# Reading a nanobody interface with a tRNA methyltransferase

A histidine on a loop is the landmark of this site on the target, a putative tRNA (cytidine(34)-2'-O)-methyltransferase. The starting nanobody meets it with CDR3, while nearby helices and loops offer a mixture of charged and hydrophobic side chains.

Target sequence: MLNIVLVEPEIPNNTGNIGRLCVGTESRLHLIRPFGFLIDDKNLKRSGLDYWVHLDVTEYENVDEWIKNIPDLSRVFLTSSHAEKSYLEIVFQDDDWLVFGKESVGLGKDVLDRFENHLTIPMSKLIRSFNIANSVAFVVGEAKRQITLKK

Starting nanobody: EVQLVESGGGVVQPGGSLRLSCAASGFTFSDANMYWYRQAAGIERELIASIFRSGTTYYVDSVKGRFTISRDNSENTMYLQMNSLRAEDTGLYYCTARQLYFDSSDKLRTDRYWGQGTLVTVSS

This is the structural model for those sequences.
């Protein structure tokens, strides 16, 4: 199973949509506080109500608490539009950690500095970023493709 | 210039203890995340422990409960206390630091600095 990490998510609809993605792909969801919404927010519930009971989700007070639970820091991959290496260049494995930043600014330097692997999602010059749910779909889609073909 | 100098390696019997030190210079130590790696013969370097500027620590499973990483920001020094040593702990132990920055093109860059390593041998 993959581990999908949202650091300080701000928009409940995006988190709800990613929760649905995690249920559909049999992935674990990890949410790192603070949130820009309440976890029982009705907008979050609208986005994910009928499948939320199937979601493997863990909340963490901060990045430091989350890191203590990671078996192997070398298998943590952080997304940033500033990164050189594309997610398409990575050989993914089961239990990998795929990390996404908050909608407004992405992952901050403090978080990026703790890990070796930083990935970009290729996009045309006409946009600056994808919606975070789409970004998760791109990376998880490729990782699941690779893992499925190995089996 | 960044310098990392390890010391405290040596020969020890199984079950014994050693304390490694890493003296750092050339950067603001209190702002840095610091790491210990080890390399056994014929194997790539592996991360074994981290200490972040927040003081939070991380350990791989093979050393958890036996090794303790710590730092003294007033002395610009990181430590690794190694207890209950085993034959598989034999290897070259490296201190490392990373500097992450955005270049003039706003691209994320990482500079990595390594010490020379200090040898730890666990033999009966």
């Amino acid at each position: 199973m993959l581990n999908i990490v949202l650091v300080e998510p701000e928009i409940p609809n995006n988190t709800g949509n990613i929760g649905r993605l995690c249920v559909g792909t049999e992935s674990r969801l990890h949410l790192i506080r603070p949130f820009g919404f309440l976890i029982d927010d009705k907008n979050l519930k609208r986005s994910g109500l009928d499948y939320w009971v199937h979601l493997d989700v863990t909340e963490y007070e901060n990045v430091d608490e989350w890191i203590k639970n990671i078996p192997d820091l070398s298998r943590v991959f952080l997304t940033s539009s500033h990164a050189e290496k594309s997610y398409l260049e990575i050989v993914f494995q089961d239990d990998d950690w795929l990390v996404f930043g908050k909608e407004s600014v992405g992952l901050g330097k403090d978080v990026l500095d703790r890990f070796e692997n930083h990935l970009t999602i290729p996009m045309s010059k006409l946009i600056r970023s994808f919606n975070i749910a789409n970004s998760v779909a791109f990376v998880v889609g490729e990782a699941k493709r690779q893992i499925t073909l190995k089996k | 210039e960044v310098q990392l100098v390890e010391s405290g390696g040596g020969v020890v019997q199984p079950g014994g203890s050693l304390r490694l030190s890493c003296a750092a210079s050339g950067f603001t130590f209190s702002d840095a995340n610091m790491y210990w790696y080890r390399q056994a013969a014929g194997i790539e370097r592996e991360l074994i422990a981290s200490i972040f500027r927040s003081g939070t620590t991380y350990y791989v499973d093979s050393v958890k409960g036996r090794f303790t990483i710590s730092r003294d920001n007033s002395e610009n020094t990181m430590y690794l206390q190694m207890n209950s040593l085993r034959a598989e702990d034999t290897g070259l132990y490296y201190c490392t630091a990373r500097q992450l920055y955005f270049d003039s093109s706003d691209k994320l860059r990482t500079d990595r600095y390594w010490g020379q390593g200090t040898l730890v041998t666990v033999s009966s």

Every structure and binding effect here is a computational prediction, with no experimental measurement behind it. Residues are numbered sequentially along each chain, without an antibody numbering scheme. Each candidate makes two mutations in the template, the best nanobody so far, which is replaced only when a candidate outranks it.

## 1. Positions 57 and 110

What happens with T to Q at position 57 and T to L at position 110?

Prediction: The candidate ranks far lower than the template. In the template, binder T57 in CDR2 only grazes target K68, as T110 in CDR3 does target H118. The mutant cannot be placed reliably, and such light contacts do not explain why. The threonines may help shape their loops.

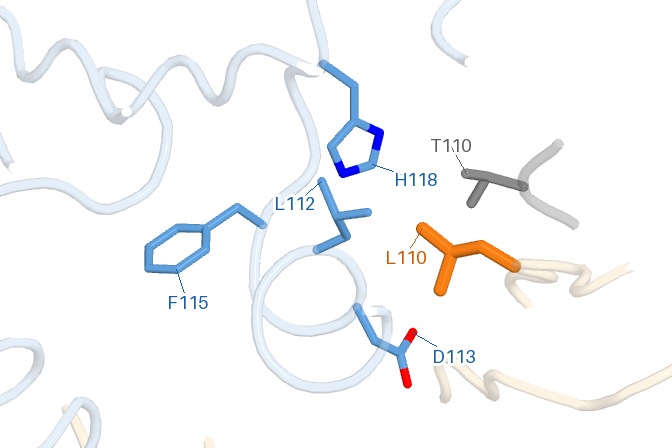
T to L at position 110, overlaid on the template's pose, with the old side chain gray, the new one orange and target L112, D113, F115 and H118 blue. Dashes in these pictures mark polar contacts in a single prediction; the text counts only contacts that most of the models share.

## 2. Positions 56 and 106

How does the nanobody respond to T to S at position 56 and D to E at position 106?

Prediction: Predicted binding is essentially unchanged, so the template stays. In CDR2, T56 hydrogen-bonds to target D64 and rests against D64 and K68, whereas serine only brushes target D64 and R114. In CDR3, E106 keeps the bond from its backbone to target H82 but loses the side-chain bond. Gains elsewhere, including a hydrogen bond from binder K64 to the backbone of target K68, may compensate.

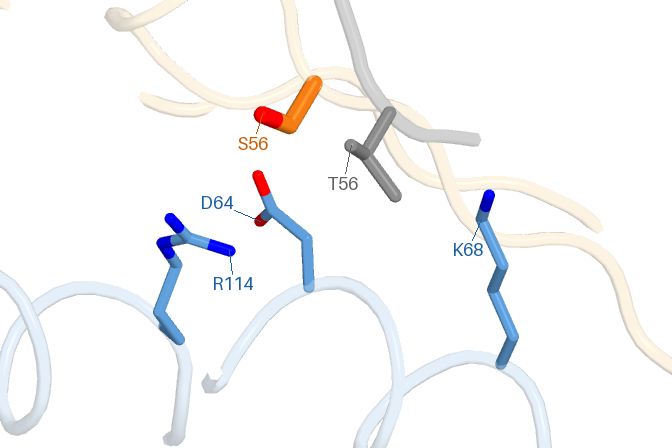
T to S at position 56, with target D64, K68 and R114.

## 3. Positions 58 and 106

What follows from Y to N at position 58 and D to N at position 106?

Prediction: The pair is expected to reduce affinity greatly. Y58 in CDR2 lies against target I67 and L73 and hydrogen-bonds to the backbone of target I70 and P71, while binder D106 bonds to target H82. No dependable pose emerges for the mutant. Asparagine is probably too short and polar to do the tyrosine's work, though either mutation may contribute.

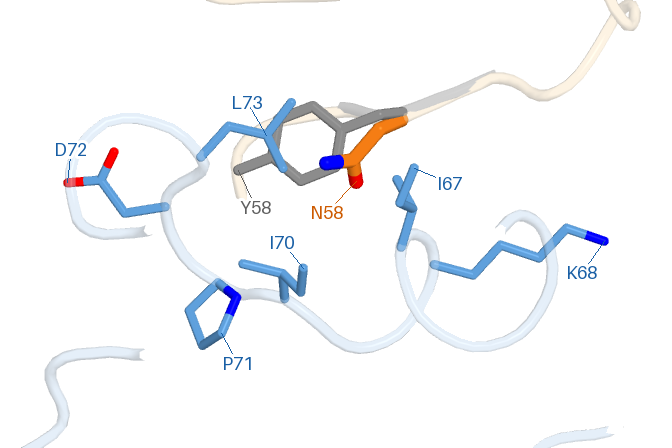
Y to N at position 58, overlaid on the template's pose beside target I67, I70, P71 and L73.

## 4. Positions 98 and 102

How does CDR3 take R to Y at position 98 and F to Y at position 102?

Prediction: This candidate ranks lower. Binder R98 forms a salt bridge with target E116 and hydrogen-bonds to the backbone of target D113 and R114, and binder F102 leans on target H82. The new contacts are uncertain, but tyrosine lacks the positive charge that plausibly suits arginine to this acidic stretch.

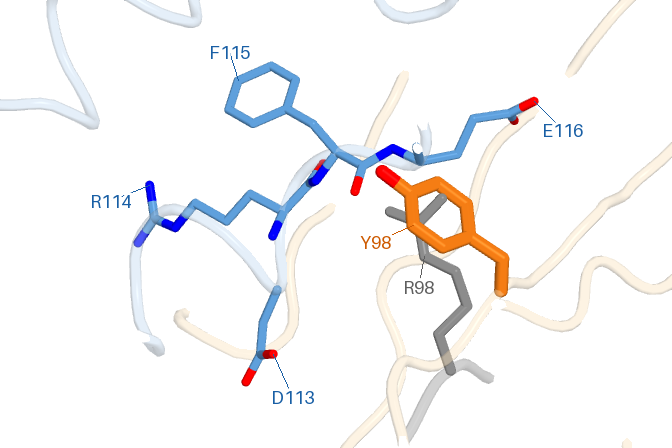
R to Y at position 98, with target D113, R114, F115 and E116.

## 5. Positions 35 and 108

What is the effect of Y to K at position 35 and L to G at position 108?

Prediction: Predicted binding is sharply reduced. Y35 in CDR1 hardly reaches target D113 and R114, but L108 in CDR3 nestles among target H82, L112 and H118 and shares a backbone hydrogen bond with H82. The mutant's placement is unresolved. Glycine would empty that niche and loosen the loop, and lysine may add its own cost.

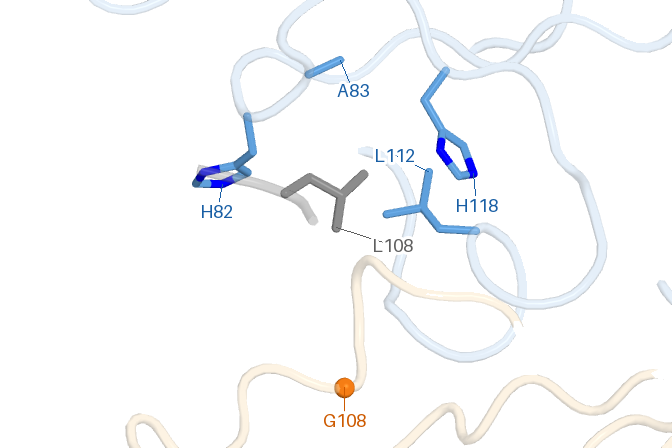
L to G at position 108, overlaid on the template's pose beside target H82, L112 and H118.

## 6. Positions 33 and 58

Where do N to E at position 33 and Y to K at position 58 leave the design?

Prediction: It ranks far below the template. N33 in CDR1 sits lightly against target D113 and R114, and binder Y58 covers target I67 and L73. With no trustworthy mutant pose, the reasons are inferred: glutamate could repel target D113, and lysine would bring charge to a hydrophobic patch.

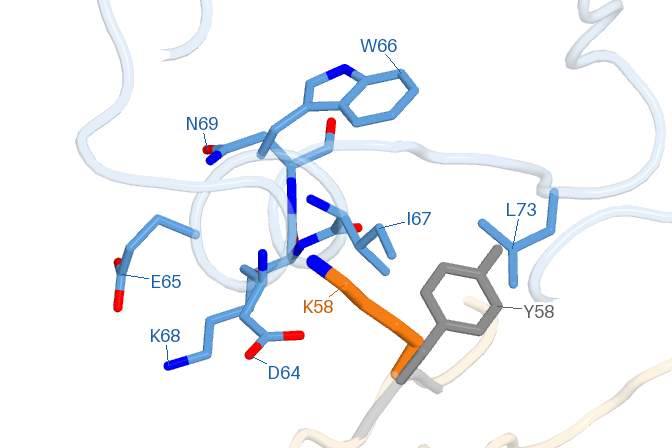
Y to K at position 58, overlaid on the template's pose beside target D64, I67, K68 and L73.

## 7. Positions 52 and 58

What if CDR2 carries F to L at position 52 and Y to N at position 58?

Prediction: A large loss of affinity is expected. Binder F52 presses against target I67 and R114, and binder Y58 also meets I67. Removing both rings probably leaves that helix poorly covered, although the mutant has no reliable placement to confirm it.

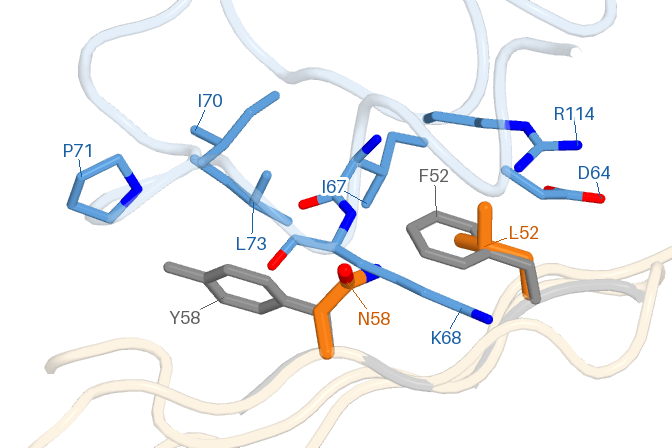
F to L at position 52 and Y to N at position 58, overlaid on the template's pose beside target I67, L73 and R114.

## 8. Positions 58 and 109

How do Y to F at position 58 and R to G at position 109 fare?

Prediction: Together they rank much lower. Phenylalanine keeps the ring but lacks the hydroxyl that bonds to the backbone of target I70 and P71. Glycine removes the CDR3 side chain that forms a salt bridge with target E84. The bound arrangement becomes uncertain, and either loss could be responsible.

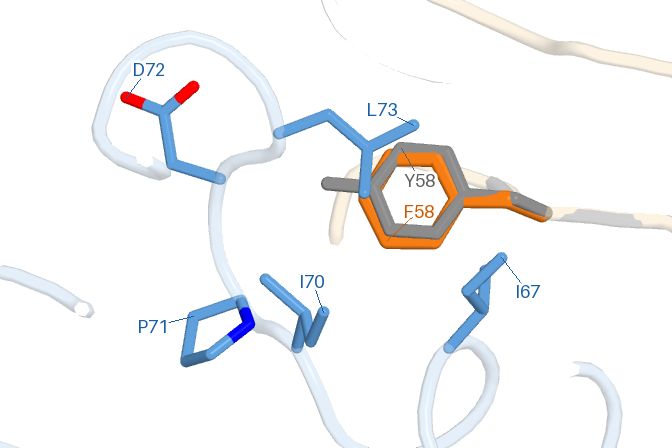
Y to F at position 58, overlaid on the template's pose beside target I67, I70, P71 and L73.

## 9. Positions 33 and 108

What comes of N to T at position 33 and L to I at position 108?

Prediction: Predicted binding is greatly improved, and both mutations enter the template. Where asparagine made only a glancing contact, binder T33 hydrogen-bonds to the backbone of target D113. Binder I108 keeps leucine's contacts with target H82, L112 and H118, and its branching near the backbone may steady the loop.

Elsewhere, binder F102 reaches target L112, binder K107 bonds to the backbone of target S81, and binder R53 nears the like charge of target K109. Binder L47 leaves target L73, and binder R98 loses its salt bridge to target E116. Neither mutation can be credited alone.

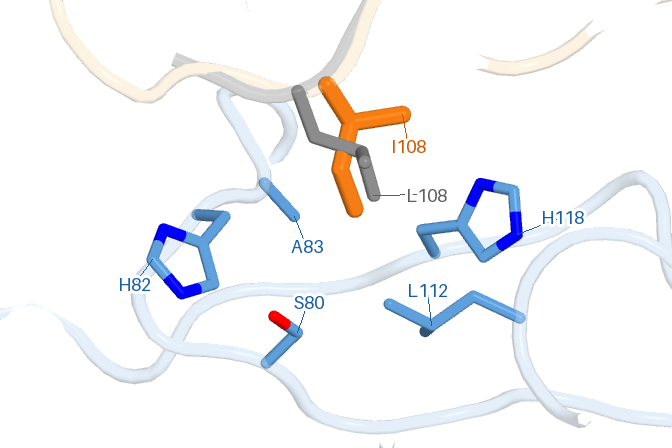
L to I at position 108, with target S80, H82, A83, L112 and H118.

## 10. Positions 56 and 106

What do T to K at position 56 and D to L at position 106 do?

Prediction: They are expected to reduce affinity substantially. Binder T56 hydrogen-bonds to target D64, and binder D106 to target H82. The mutant finds no convincing pose. Lysine may be too long despite complementing the charge of D64, and leucine's side chain cannot form a hydrogen bond.

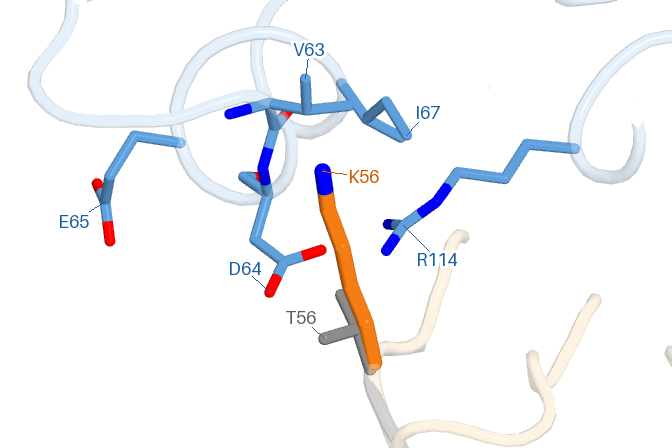
T to K at position 56, overlaid on the template's pose beside target D64, I67 and R114.

## 11. Positions 58 and 98

How does a candidate with Y to W at position 58 and R to S at position 98 compare?

Prediction: It ranks far lower. Tryptophan is bulkier than tyrosine and has no hydroxyl for the backbone of target I70 and P71. Serine probably cannot match binder R98, which in this template bonds to the backbone of target D113 and F115 and lies along E116. Both explanations are tentative because the mutant cannot be positioned with confidence.

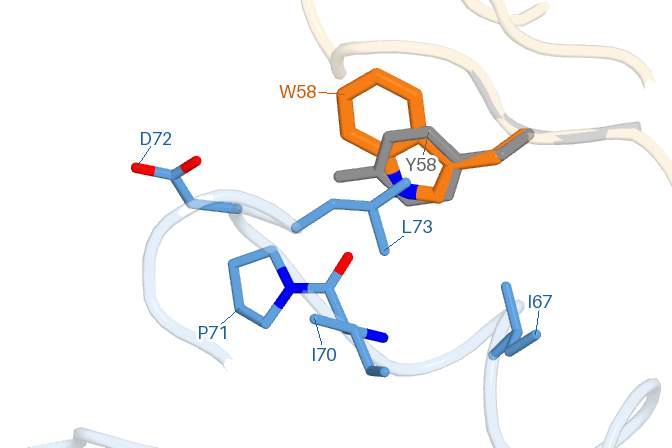
Y to W at position 58, overlaid on the template's pose beside target I67, I70, P71 and L73.

## 12. Positions 56 and 100

What results from T to S at position 56 and L to M at position 100?

Prediction: The pair is expected to enhance affinity, and this candidate becomes the template. Binder S56 gives up threonine's packing against target D64 but keeps the hydrogen bond and adds one to target R114. M100 in CDR3 retains leucine's backbone bond to target K109 and its packing against K109, L112 and D113, where a flexible side chain may fit more closely. Serine made no such bonds in candidate 2, so its value may depend on context.

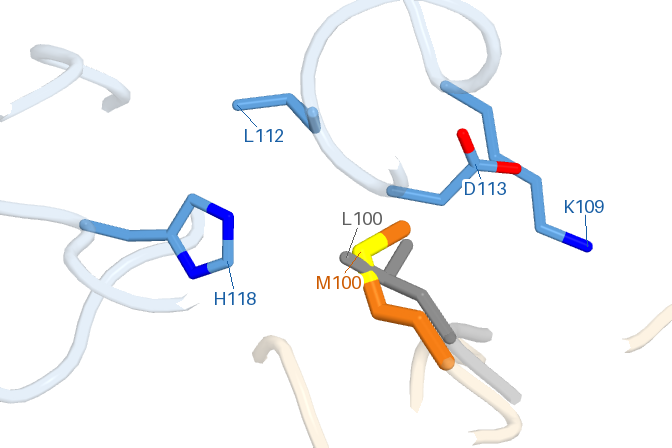
L to M at position 100, with target K109, L112, D113 and H118.

## 13. Positions 52 and 108

What happens with F to K at position 52 and I to T at position 108?

Prediction: Predicted binding falls steeply. Binder F52 covers target I67 and R114, while binder I108 fills the space among target H82, L112 and H118. No clear pose remains. Both replacements bring polarity to packing sites, and lysine may also repel target R114.

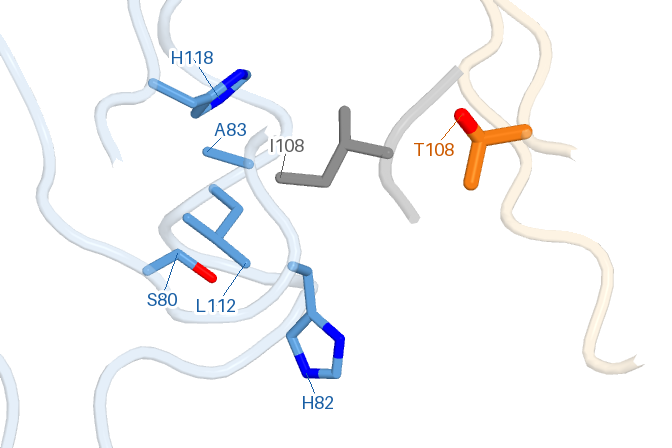
I to T at position 108, overlaid on the template's pose beside target H82, L112 and H118.

## 14. Positions 58 and 112

How does the interface respond to Y to V at position 58 and R to N at position 112?

Prediction: The candidate ranks much lower. Binder V58 merely skims target I67 and L73 and loses tyrosine's bonds to the target backbone. N112 in CDR3 makes no lasting contact where arginine formed a salt bridge with target E116. Weakening these separate attachments together plausibly explains the drop.

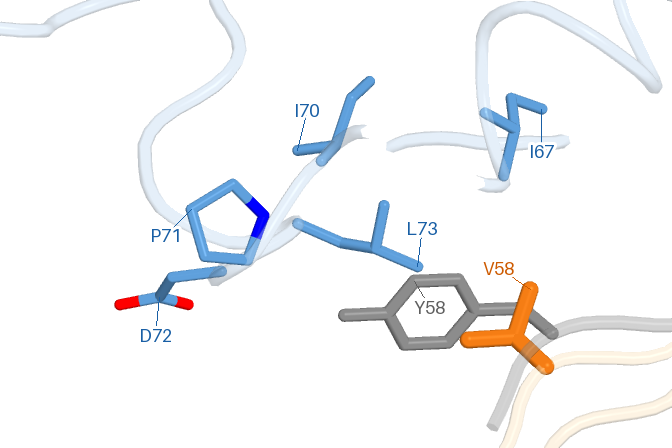
Y to V at position 58, with target I67, I70, P71 and L73.

## 15. Positions 52 and 108

What follows from F to V at position 52 and I to V at position 108?

Prediction: Affinity is expected to be greatly reduced. Binder V52 still meets target R114 but loses I67, and binder V108 keeps target H82 and H118 but loses L112. Hydrogen bonds from binder S56 to target R114 and from binder M100 to target K109 also disappear. Each valine seems too small to span its site.

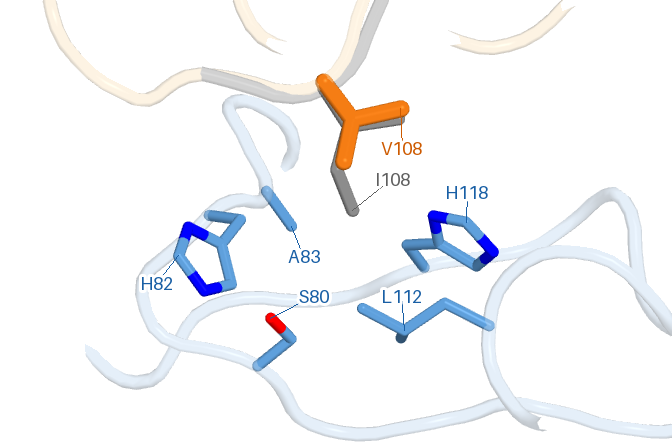
I to V at position 108, with target H82, L112 and H118.

## 16. Positions 52 and 107

What if F to V at position 52 comes with K to N at position 107?

Prediction: Predicted binding is strongly reduced. Binder V52 again loses target I67. In CDR3, K107 bonds to the backbone of target S81 and lies along H82 and E84, whereas asparagine only grazes H82. Binder S56 also lets go of target R114, and binder F102 of target L112. The repeated drop casts suspicion on V52 without isolating it.

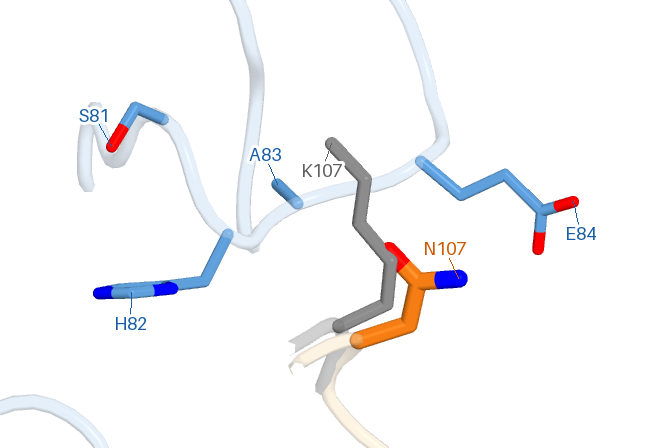
K to N at position 107, with target S81, H82, A83 and E84.

## 17. Positions 108 and 112

How do I to L at position 108 and R to K at position 112 fare?

Prediction: This pair ranks far lower. Binder K112 preserves the salt bridge to target E116, and binder L108 keeps target H82 and H118 but loses L112. Farther away, binder F52 and Y58 both lose target I67, and binder S56 loses its bond to target R114. Even conservative CDR3 mutations may therefore shift how CDR2 sits.

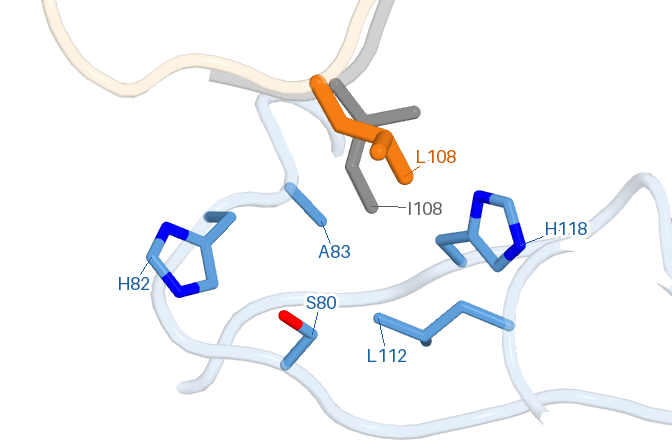
I to L at position 108, with target H82, L112 and H118.

## What this target wants from a binder

The best design is candidate 12, which ranks far higher than the start and has a confidently predicted interface. It carries N to T at position 33, T to S at position 56, L to M at position 100 and L to I at position 108.

Final nanobody: EVQLVESGGGVVQPGGSLRLSCAASGFTFSDATMYWYRQAAGIERELIASIFRSGSTYYVDSVKGRFTISRDNSENTMYLQMNSLRAEDTGLYYCTARQMYFDSSDKIRTDRYWGQGTLVTVSS

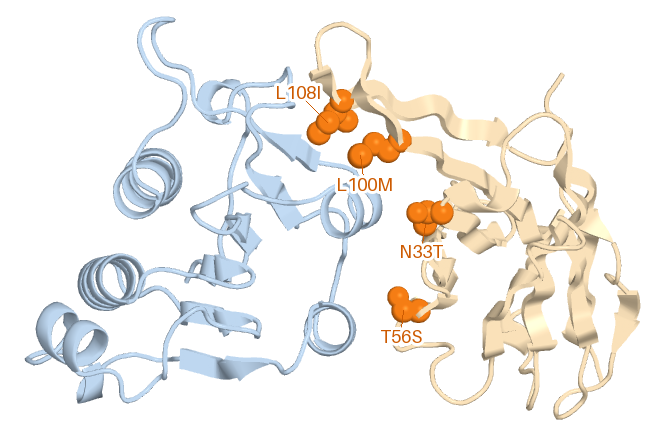
The whole final complex, with the target pale blue, the binder pale orange and side chains that differ from the start shown as orange spheres.

Because mutations came in pairs, preferences at single positions are inferred. In CDR2, the predictions favor aromatic rings around target I67: phenylalanine at position 52, and tyrosine at position 58, whose hydroxyl also reaches the target backbone. Small hydroxyl-bearing side chains suit position 56, beside target D64, and CDR1 position 33, beside target D113.

In CDR3, they favor isoleucine at position 108 among target H82, L112 and H118, with methionine at position 100 and phenylalanine at position 102 also covering L112. Binder D106 and K107 hold the histidine's loop through hydrogen bonds. Arginines meet the target's acidic residues: binder R53 pairs with D110 and D113, binder R109 with E84 and binder R112 with E116, while binder R98 bonds to the backbone of D113.

The predictions disfavor replacing binder Y58, putting smaller or polar side chains at positions 52 and 108, and giving up the interface arginines of CDR3. At this site, exact shape appears to matter as much as chemical class.